Shaping an antibody against a Stappia HdeA/HdeB family protein

The starting design is an antibody Fv that sits on a mostly helical patch of an HdeA/HdeB family protein from Stappia, chiefly through its heavy chain. All structures and binding effects described here come from computational prediction, not from experiment.

Target: MICRTMIAAATGLVLSASSLLAMPDASTMKRLETVAFYIGAIDHCRIDVETDRLEAYFLKYDALEPVTWGAVERAMSQGAFIRHQPGSSHCGLVERIMRAEGIID

Starting design: VH: EVQLVQSGAEVKKPGESLKISCKGSGYSFISLLLGWVRQMPGKGLEWMGMIYVEESKIRYSPSFQGQVTISADKSITTAYLQWSSLKASDTAMYYCARPRVWPDPSFFDPWGQGTLVTVSS VL: DIVMTQTPLSSPVTLGQPASISCRSSQSLLVSNGYNYLSWLQQRPGQPPRLLIYKVSNRFSGVPDRFSGSGAGTDFTLKISRVEAEDVGVYYCMQFLQLPITFGGGTKVEIK

In silico complex, binder last:
């Protein structure tokens, strides 16, 4: 059985329907949740991050609604659950991700 | 210490243009988000819109879309509210305020002192 | 749009007596993270609004403990345990759950 799905011709269209107002698209939400997971580890990994750069990062991706922040906060809590040692391979990955996302230099 | 300082009171005639300002002092340039709120004489508060200054990303209230222009100059950490043609019904107090978004968007603090705009013949 | 409805419109109170202000939202302000996103503002005569309480019950820095907030979902209350002269003004509830940001119509607290 072949399922035919009509895909909009313009792949650049952002979700603008009133039912999805002020929400990032699905790929942006996945990115935000993934990065938030690693942000949850910055404290126990002893990675020095300016709060200002964290706020600016989420503003860049238009993450302004409490529903979006609810998902971010949950992801950070999940990332903080298992505490890793500074200098571990996990904390090295956290630092590399923070650098790759422009949150640290 | 974080402060929002607005431009002074304005007395204008219908049809004139106007641009009022809100300058953030003590703010980090990269995270400044500023909102505009109208209070008509004897009335309540109405959110007009907001701007993320660093990237000039703007969100308007539907009631104000097309009625005003919000803009910013990031080099001086300043947001603007602008009318191309004022009406008498634009007579109001205009506040800027900073929506807080870390760790979550929950409230406005601080508020500017307000700019009284009077539009009369 | 989320409509915010305040009652009463005016609350004349005797100094030292309590005041209670109700705010109802047209939609639940509860998010899946367990928080309700409802704030209270105070506007004294001739002054800009100032934040009193955020996320229902958290007093902002410098706000006296005679102010308290409660509620959940669609029904919220601001209480002033003993009204003082400096509490005269208009009180607004506010939501930032979704855009557009909306305010209640205001409740004027005045001394009788």
């Amino acid at each position: 059985m072949i399922c035919r799905t009509m895909i909009a011709a313009a792949t650049g269209l952002v979700l603008s329907a009133s039912s999805l107002l002020a929400m990032p698209d699905a790929s942006t939400m996945k990115r935000l949740e993934t990065v938030a997971f690693y942000i949850g580890a910055i404290d126990h990994c002893r990675i020095d991050v300016e709060t200002d750069r964290l706020e600016a990062y989420f503003l860049k991706y238009d993450a302004l609604e409490p529903v979006t922040w609810g998902a971010v906060e949950r992801a950070m809590s999940q990332g903080a659950f298992i505490r890793h040692q500074p200098g571990s391979s996990h904390c090295g990955l956290v630092e590399r991700i923070m650098r790759a996302e422009g949150i640290i230099d | 210490e974080v402060q929002l300082v607005q431009s002074g009171a304005e007395v204008k005639k219908p049809g004139e243009s106007l641009k009022i300002s809100c300058k953030g002092s003590g703010y980090s340039f990269i995270s400044l988000l500023l909102g505009w709120v109208r209070q008509m004489p004897g009335k309540g508060l109405e959110w007009m819109g907001m701007i993320y200054v660093e990237e000039s990303k703007i969100r308007y209230s539907p009631s104000f879309q097309g009625q005003v222009t919000i803009s910013a100059d990031k080099s001086i950490t300043t947001a603007y509210l602008q009318w191309s043609s004022l009406k008498a019904s634009d007579t109001a107090m205009y506040y800027c305020a900073r929506p807080r978004v870390w760790p979550d968007p929950s409230f406005f603090d601080p508020w500017g002192q307000g700019t009284l705009v009077t539009v009369s013949s | 749009d989320i409509v915010m409805t305040q009652t009463p419109l005016s609350s004349p109170v005797t100094l030292g007596q309590p005041a209670s202000i109700s705010c109802r939202s047209s939609q639940s302000l509860l998010v899946s993270n367990g928080y309700n996103y409802l704030s209270w503002l105070q506007q004294r005569p001739g002054q800009p609004p100032r934040l009193l309480i955020y996320k229902v019950s958290n007093r902002f820095s410098g706000v006296p403990d005679r102010f308290s907030g409660s509620g959940a979902g669609t029904d919220f209350t601001l209480k002033i345990s003993r009204v003082e002269a400096e509490d005269v003004g208009v009180y607004y509830c506010m939501q930032f759950l979704q855009l557009p940001i909306t305010f209640g119509g205001g409740t004027k607290v005045e001394i009788k």

Binder residues are marked HC (heavy chain) or LC (light chain), and unmarked residues are the target's. Numbering runs sequentially along each chain, not by an antibody scheme.

The site mixes acidic and hydrophobic side chains. HC Arg98 and HC Arg59 form salt bridges with Glu55 and Asp62, HC Ser28 and HC Ser31 hydrogen-bond to Asp52, and LC Asn33 to Glu73. CDR-H3 covers Phe58, Leu59 and Trp69.

Q: HC Trp102 in CDR-H3 touches Thr51, Leu54, Glu55, Phe58 and Met76, while LC Tyr35 and LC Phe96 make no lasting contact. What does HC Trp102Phe + LC Tyr35Asn + LC Phe96Tyr do?

A: The step is predicted to be helpful, and this design becomes the current lead. HC Phe102 lies against Glu55, Phe58 and Trp69, its backbone hydrogen-bonding to Glu55, and LC Tyr96 grazes Pro66. Glu73 gains hydrogen bonds from LC Asn35 and LC Tyr37 and a salt bridge from LC Lys55. Better pairing of that acid may contribute, though no substitution is isolated.

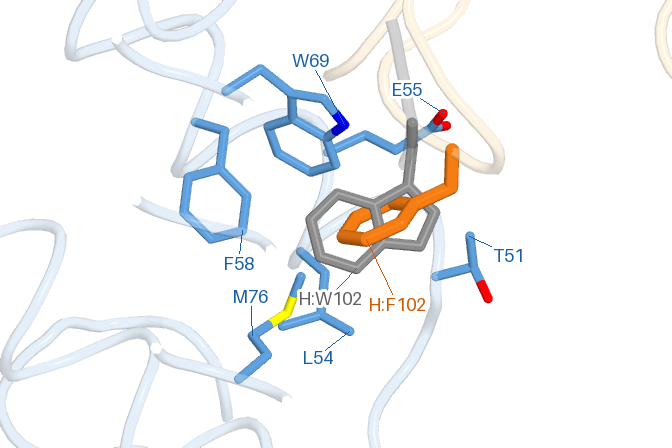
HC Trp102Phe near Glu55, Phe58 and Trp69, with the old side chain gray, the new one orange and target residues blue. Dashes in these pictures mark polar contacts in a single prediction; the text follows the consensus of the predictions, so the two can differ.

Q: HC Val101 in CDR-H3 rests on Trp69, and LC Tyr96 in CDR-L3 grazes Pro66. What about HC Val101Ile + LC Tyr96Phe?

A: This pair is predicted to be harmful. The isoleucine meets Glu55 and Leu59 instead of Trp69, and Glu73 loses LC Asn35 and LC Lys55, which may explain the decline.

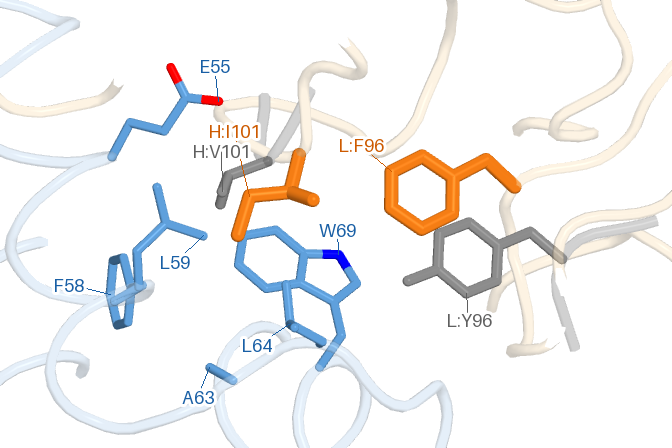
HC Val101Ile + LC Tyr96Phe with Glu55, Leu59 and Trp69.

Q: HC Tyr52 in CDR-H2 leans on Leu59. How does HC Tyr52Leu fare?

A: It is predicted to be harmful. Leucine still reaches Leu59, but HC Lys57 loses its hydrogen bond to the Lys60 backbone. The broad ring may position this loop better.

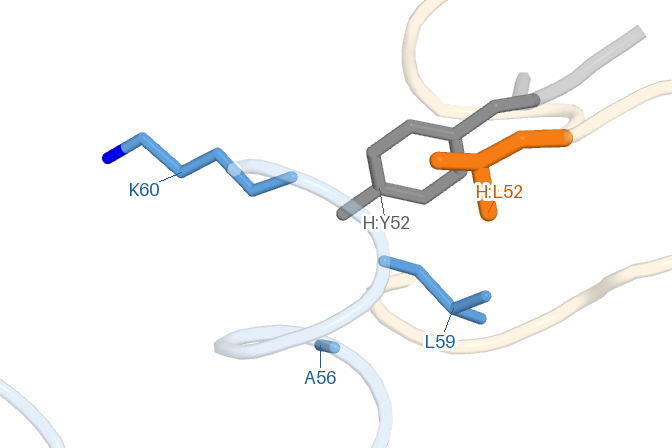
HC Tyr52Leu with Ala56, Leu59 and Lys60.

Q: HC Ser31 in CDR-H1 bonds to Asp52, HC Phe102 meets Glu55, Phe58 and Trp69, and LC Leu97 brushes Pro66. What follows from HC Ser31Asn + HC Phe102Asn + LC Leu97Ile?

A: Together they are predicted to be harmful. HC Asn31 bonds to the Asp52 backbone and HC Asn102 stays by Phe58 and Trp69, but neither contacts Glu55. A polar amide probably suits those aromatic neighbours less well.

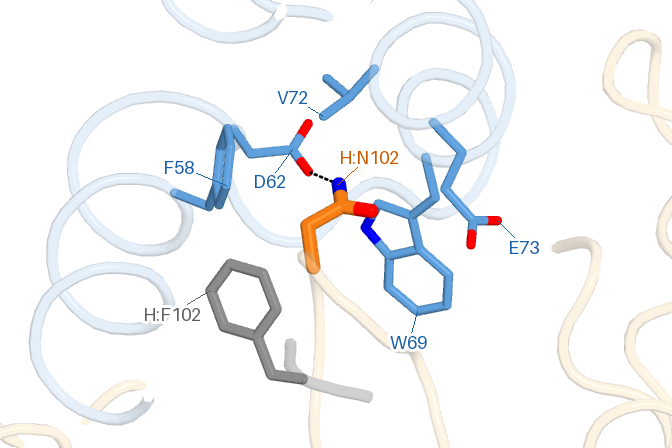
HC Phe102Asn with Phe58, Trp69 and Val72, the old binder overlaid on the new pose.

Q: What if HC Tyr52Gln replaces the ring beside Leu59?

A: The substitution is predicted to be harmful. Glutamine contacts Leu64 instead, and HC Ser31 loses contacts with Asp52 and Glu55. Since leucine also falls short, tyrosine's shape seems to matter.

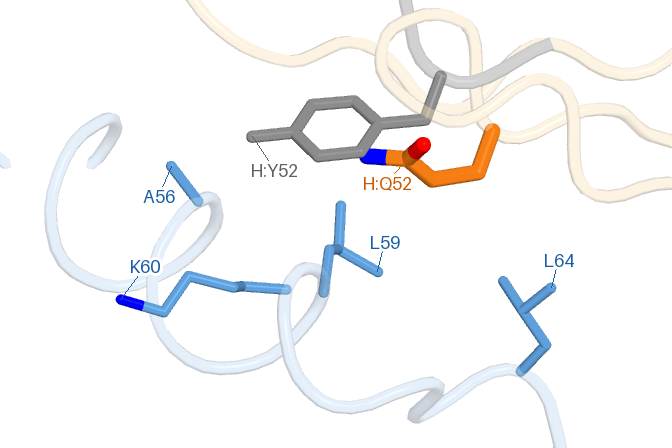
HC Tyr52Gln with Leu59 and Leu64.

Q: HC Arg59 in CDR-H2 pairs with Asp62, and HC Pro103 in CDR-H3 skims Glu73. What does HC Arg59Asp + HC Pro103Leu bring?

A: A harmful effect is predicted. The binder shifts, placing HC Asp59 against Leu20 and HC Leu103 against Leu54 and Trp69. Repulsion from Asp62 or a looser CDR-H3 could be responsible.

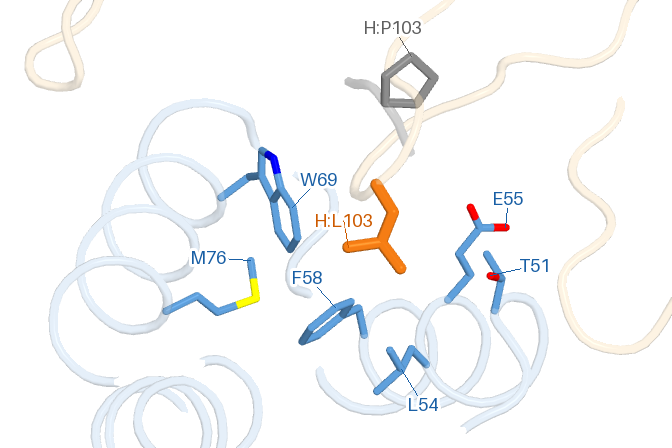
HC Pro103Leu with Leu54 and Trp69, the old binder overlaid on the new pose.

Q: HC Ile30 in CDR-H1 touches Asp52, Arg53 and Ala56, HC Val101 rests on Trp69, and LC Val56 has no regular partner. How does HC Ile30Ala + HC Val101Ile + LC Val56Gly compare?

A: It is predicted to be very harmful, and the binder cannot be placed reliably. Alanine offers less packing surface and glycine may loosen CDR-L2, but the cause is unresolved.

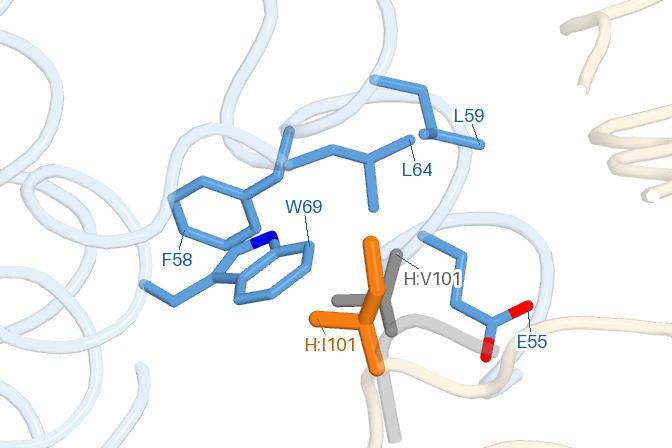
HC Val101Ile with Glu55, Leu59 and Trp69.

Q: HC Lys57 bonds to the Lys60 backbone, HC Arg100 pairs with Glu55, and LC Tyr37 meets Trp69 and Glu73. What about HC Lys57Glu + HC Arg100Ser + LC Tyr37Trp?

A: This step is predicted to be strongly harmful, leaving no dependable binding geometry. A more negative binder plausibly suits this acidic site poorly.

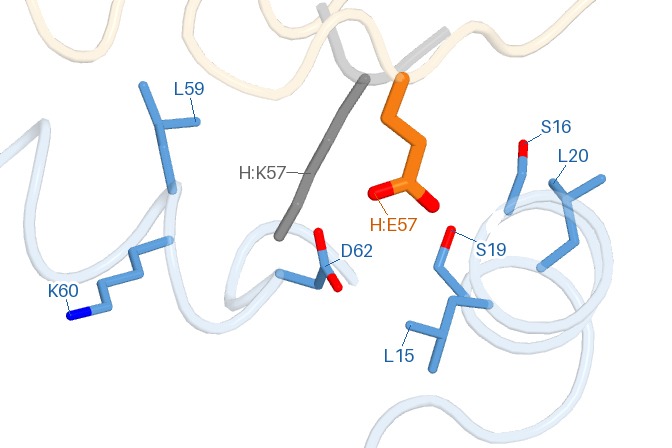
HC Lys57Glu with Leu59, Lys60 and Asp62, the variant overlaid on the earlier pose.

Q: HC Arg98 in CDR-H3 forms a salt bridge with Glu55. What does HC Arg98Gln do?

A: The change is predicted to be harmful. Shorter and neutral, glutamine makes no lasting contact, so the lost charge pair is the likely cost.

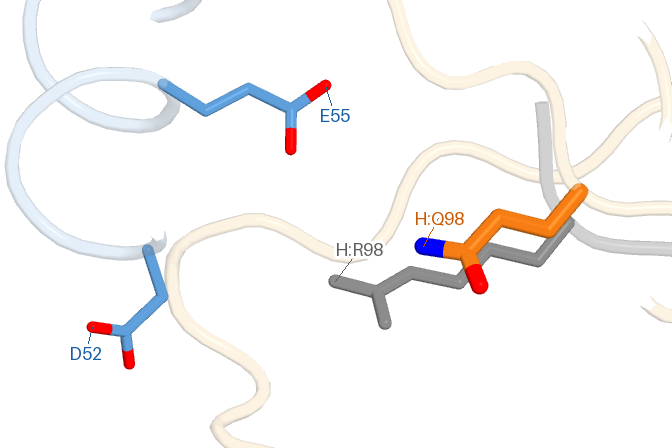
HC Arg98Gln with Asp52 and Glu55.

Q: HC Lys57 bonds to Lys60, HC Phe102 lies by Phe58 and Trp69, and HC Asp104 skims Glu73. How does HC Lys57Tyr + HC Phe102His + HC Asp104Leu fare?

A: The combination is predicted to be very harmful, with the binder's placement uncertain. Histidine may be too polar for its aromatic neighbours, although the other substitutions could matter as much.

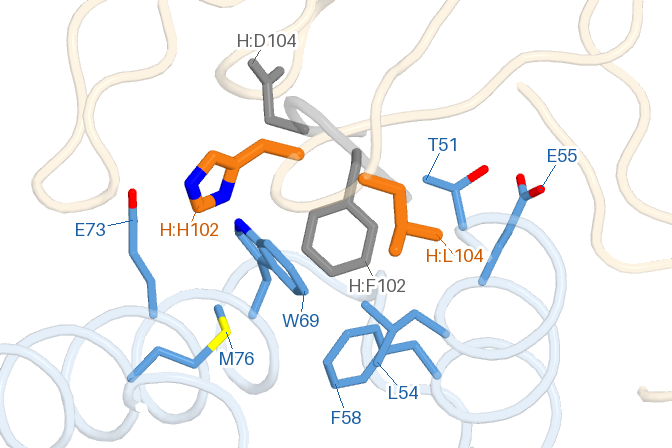
HC Phe102His + HC Asp104Leu with Phe58, Trp69 and Glu73.

Q: LC Ser32 in CDR-L1 just reaches Arg74. What happens with LC Ser32Trp?

A: It is predicted to be harmless, leaving the design essentially level, and is not kept. Tryptophan lies against Ala71 and Arg74, suggesting that extra contact at this edge adds little.

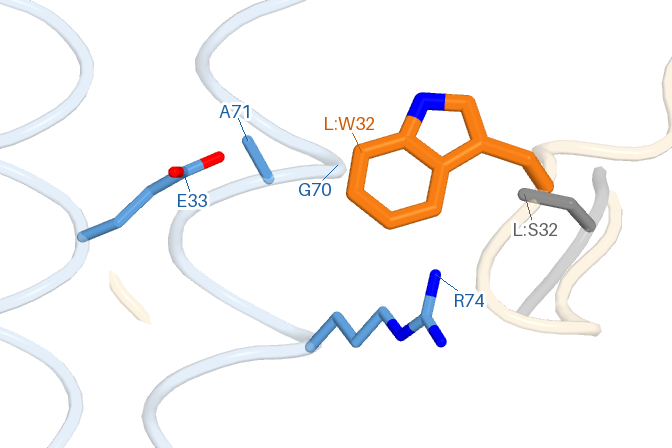
LC Ser32Trp with Ala71 and Arg74.

Q: HC Arg59 pairs with Asp62, and LC Asn33 in CDR-L1 bonds to Glu73. What follows from HC Arg59Leu + LC Asn33Tyr?

A: A strongly harmful effect is predicted, and no trustworthy arrangement emerges. Disturbing the partners of both acids may be why.

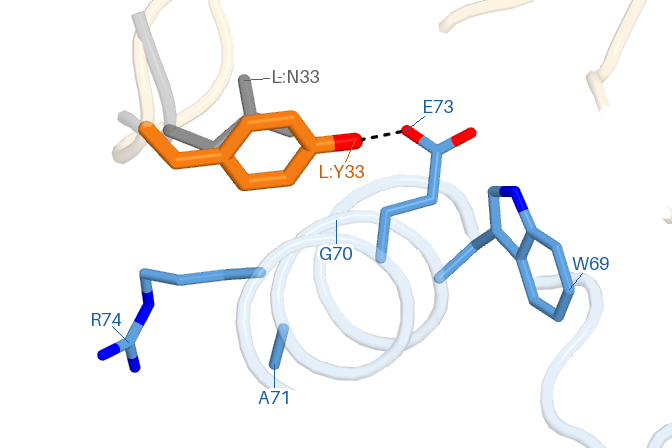
LC Asn33Tyr with Gly70, Glu73 and Arg74.

Q: HC Arg59 and, in CDR-L2, LC Lys55 pair with Asp62 and Glu73 respectively. What about HC Arg59Phe + LC Lys55Leu?

A: This is predicted to be very harmful, with no convincing fit. Hydrophobic side chains cannot form salt bridges, which probably leaves those acids poorly matched.

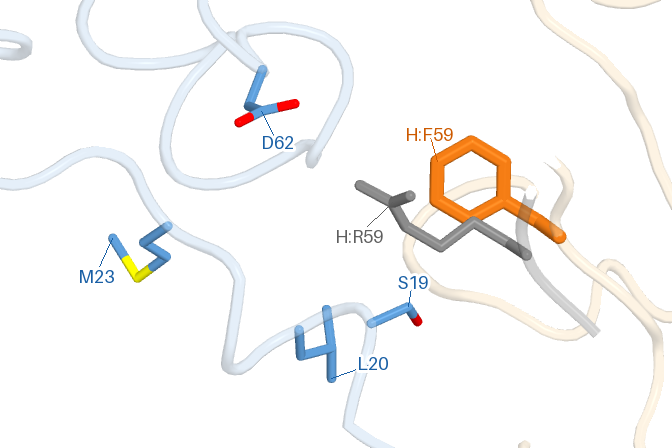
HC Arg59Phe with Leu20, Met23 and Asp62.

Q: HC Arg59 meets Asp62, HC Pro105 brushes Trp69, and LC Tyr37 touches Trp69 and Glu73. How does HC Arg59Pro + HC Pro105Leu + LC Tyr37Leu compare?

A: The step is predicted to be severely harmful, and the contacts cannot be read reliably. Lost polar partners or loops reshaped by the proline changes could each contribute.

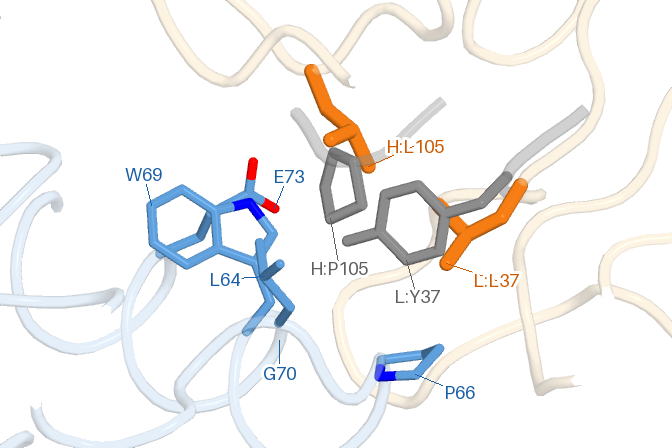
HC Pro105Leu + LC Tyr37Leu with Trp69 and Glu73, the variant overlaid on the earlier pose.

Q: The current lead still dates from the first step, and its LC Leu97 in CDR-L3 brushes Pro66. What does LC Leu97Phe do?

A: It is predicted to be helpful and joins the current lead. Phenylalanine also only brushes Pro66, so its contacts do not explain the gain.

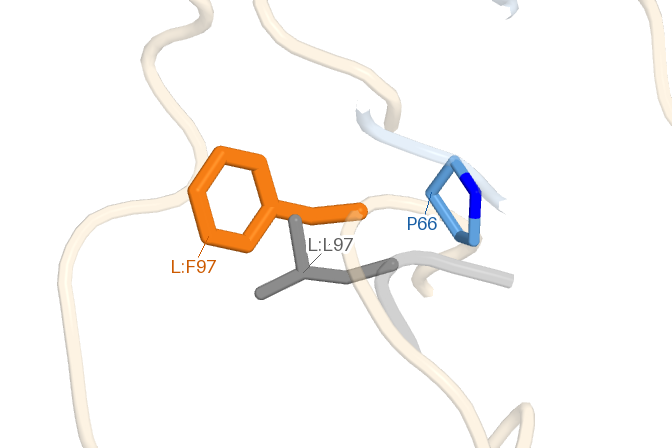
LC Leu97Phe with Pro66.

Q: LC Ser32 grazes Arg74, and LC Tyr96 now rests on Trp69. What comes of LC Ser32Asn + LC Tyr96Phe?

A: The pair is predicted to be very harmful. The binder shifts, LC Phe96 meets Pro66 instead, and HC Ser31 and HC Leu33 lose contacts. Both steps containing LC Tyr96Phe fare poorly, hinting that the hydroxyl matters, though neither isolates it.

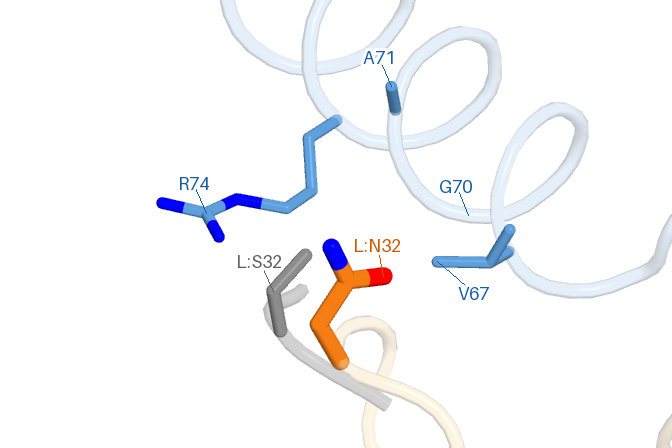
LC Ser32Asn with Gly70, Ala71 and Arg74.

Q: HC Pro99 in CDR-H3 has no regular partner, while LC Asn33 bonds to Glu73 and the Gly70 backbone and touches Arg74. How does HC Pro99Ile + LC Asn33Gln fare?

A: This step is predicted to be helpful, and both substitutions are kept. Neither new residue makes a lasting contact, and LC Tyr96 leaves Trp69, but HC Lys57 gains hydrogen bonds to the Leu59 and Asp62 backbones and touches Leu64. The benefit may be indirect and cannot be assigned to either substitution.

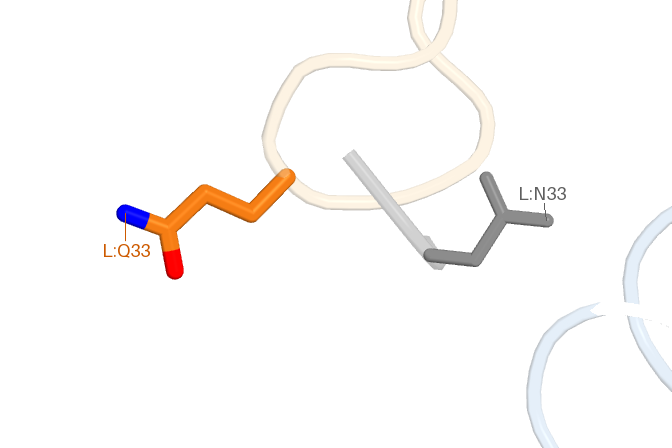
LC Asn33Gln, the old binder overlaid on the new pose, with no target residue near enough to draw.

The best design carries HC Pro99Ile + HC Trp102Phe + LC Asn33Gln + LC Tyr35Asn + LC Phe96Tyr + LC Leu97Phe. It is predicted to be far better than the start, with moderate confidence in its modelled interface.

Final design: VH: EVQLVQSGAEVKKPGESLKISCKGSGYSFISLLLGWVRQMPGKGLEWMGMIYVEESKIRYSPSFQGQVTISADKSITTAYLQWSSLKASDTAMYYCARIRVFPDPSFFDPWGQGTLVTVSS VL: DIVMTQTPLSSPVTLGQPASISCRSSQSLLVSQGNNYLSWLQQRPGQPPRLLIYKVSNRFSGVPDRFSGSGAGTDFTLKISRVEAEDVGVYYCMQYFQLPITFGGGTKVEIK

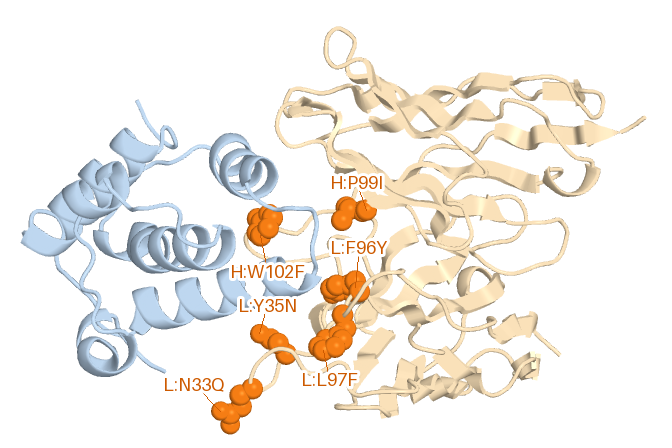
The final complex, with the target pale blue, the binder pale orange and side chains that differ from the start as orange spheres.

For this target, the predictions favor positive charges and hydrogen-bond donors around a hydrophobic centre. In the final model, HC Arg98 and HC Arg100 pair with Glu55, HC Ser31 bonds to Asp52 and Glu55, and LC Asn35, LC Tyr37 and LC Lys55 surround Glu73. HC Lys57 and HC Arg59 hold the backbone between Leu59 and Leu64, with HC Arg59 now paired to Glu65. Aromatic rings suit the centre, where HC Phe102 meets Phe58 and Trp69 and HC Tyr52 covers Leu59.

Single substitutions give the clearest support to HC Tyr52, HC Arg98 and LC Phe97. Combined steps argue more tentatively against removing other basic residues at the interface, putting a polar side chain at HC 102, enlarging HC Val101, or replacing LC Tyr37 or LC Tyr96. Extra bulk at LC 32 adds contact but no predicted benefit.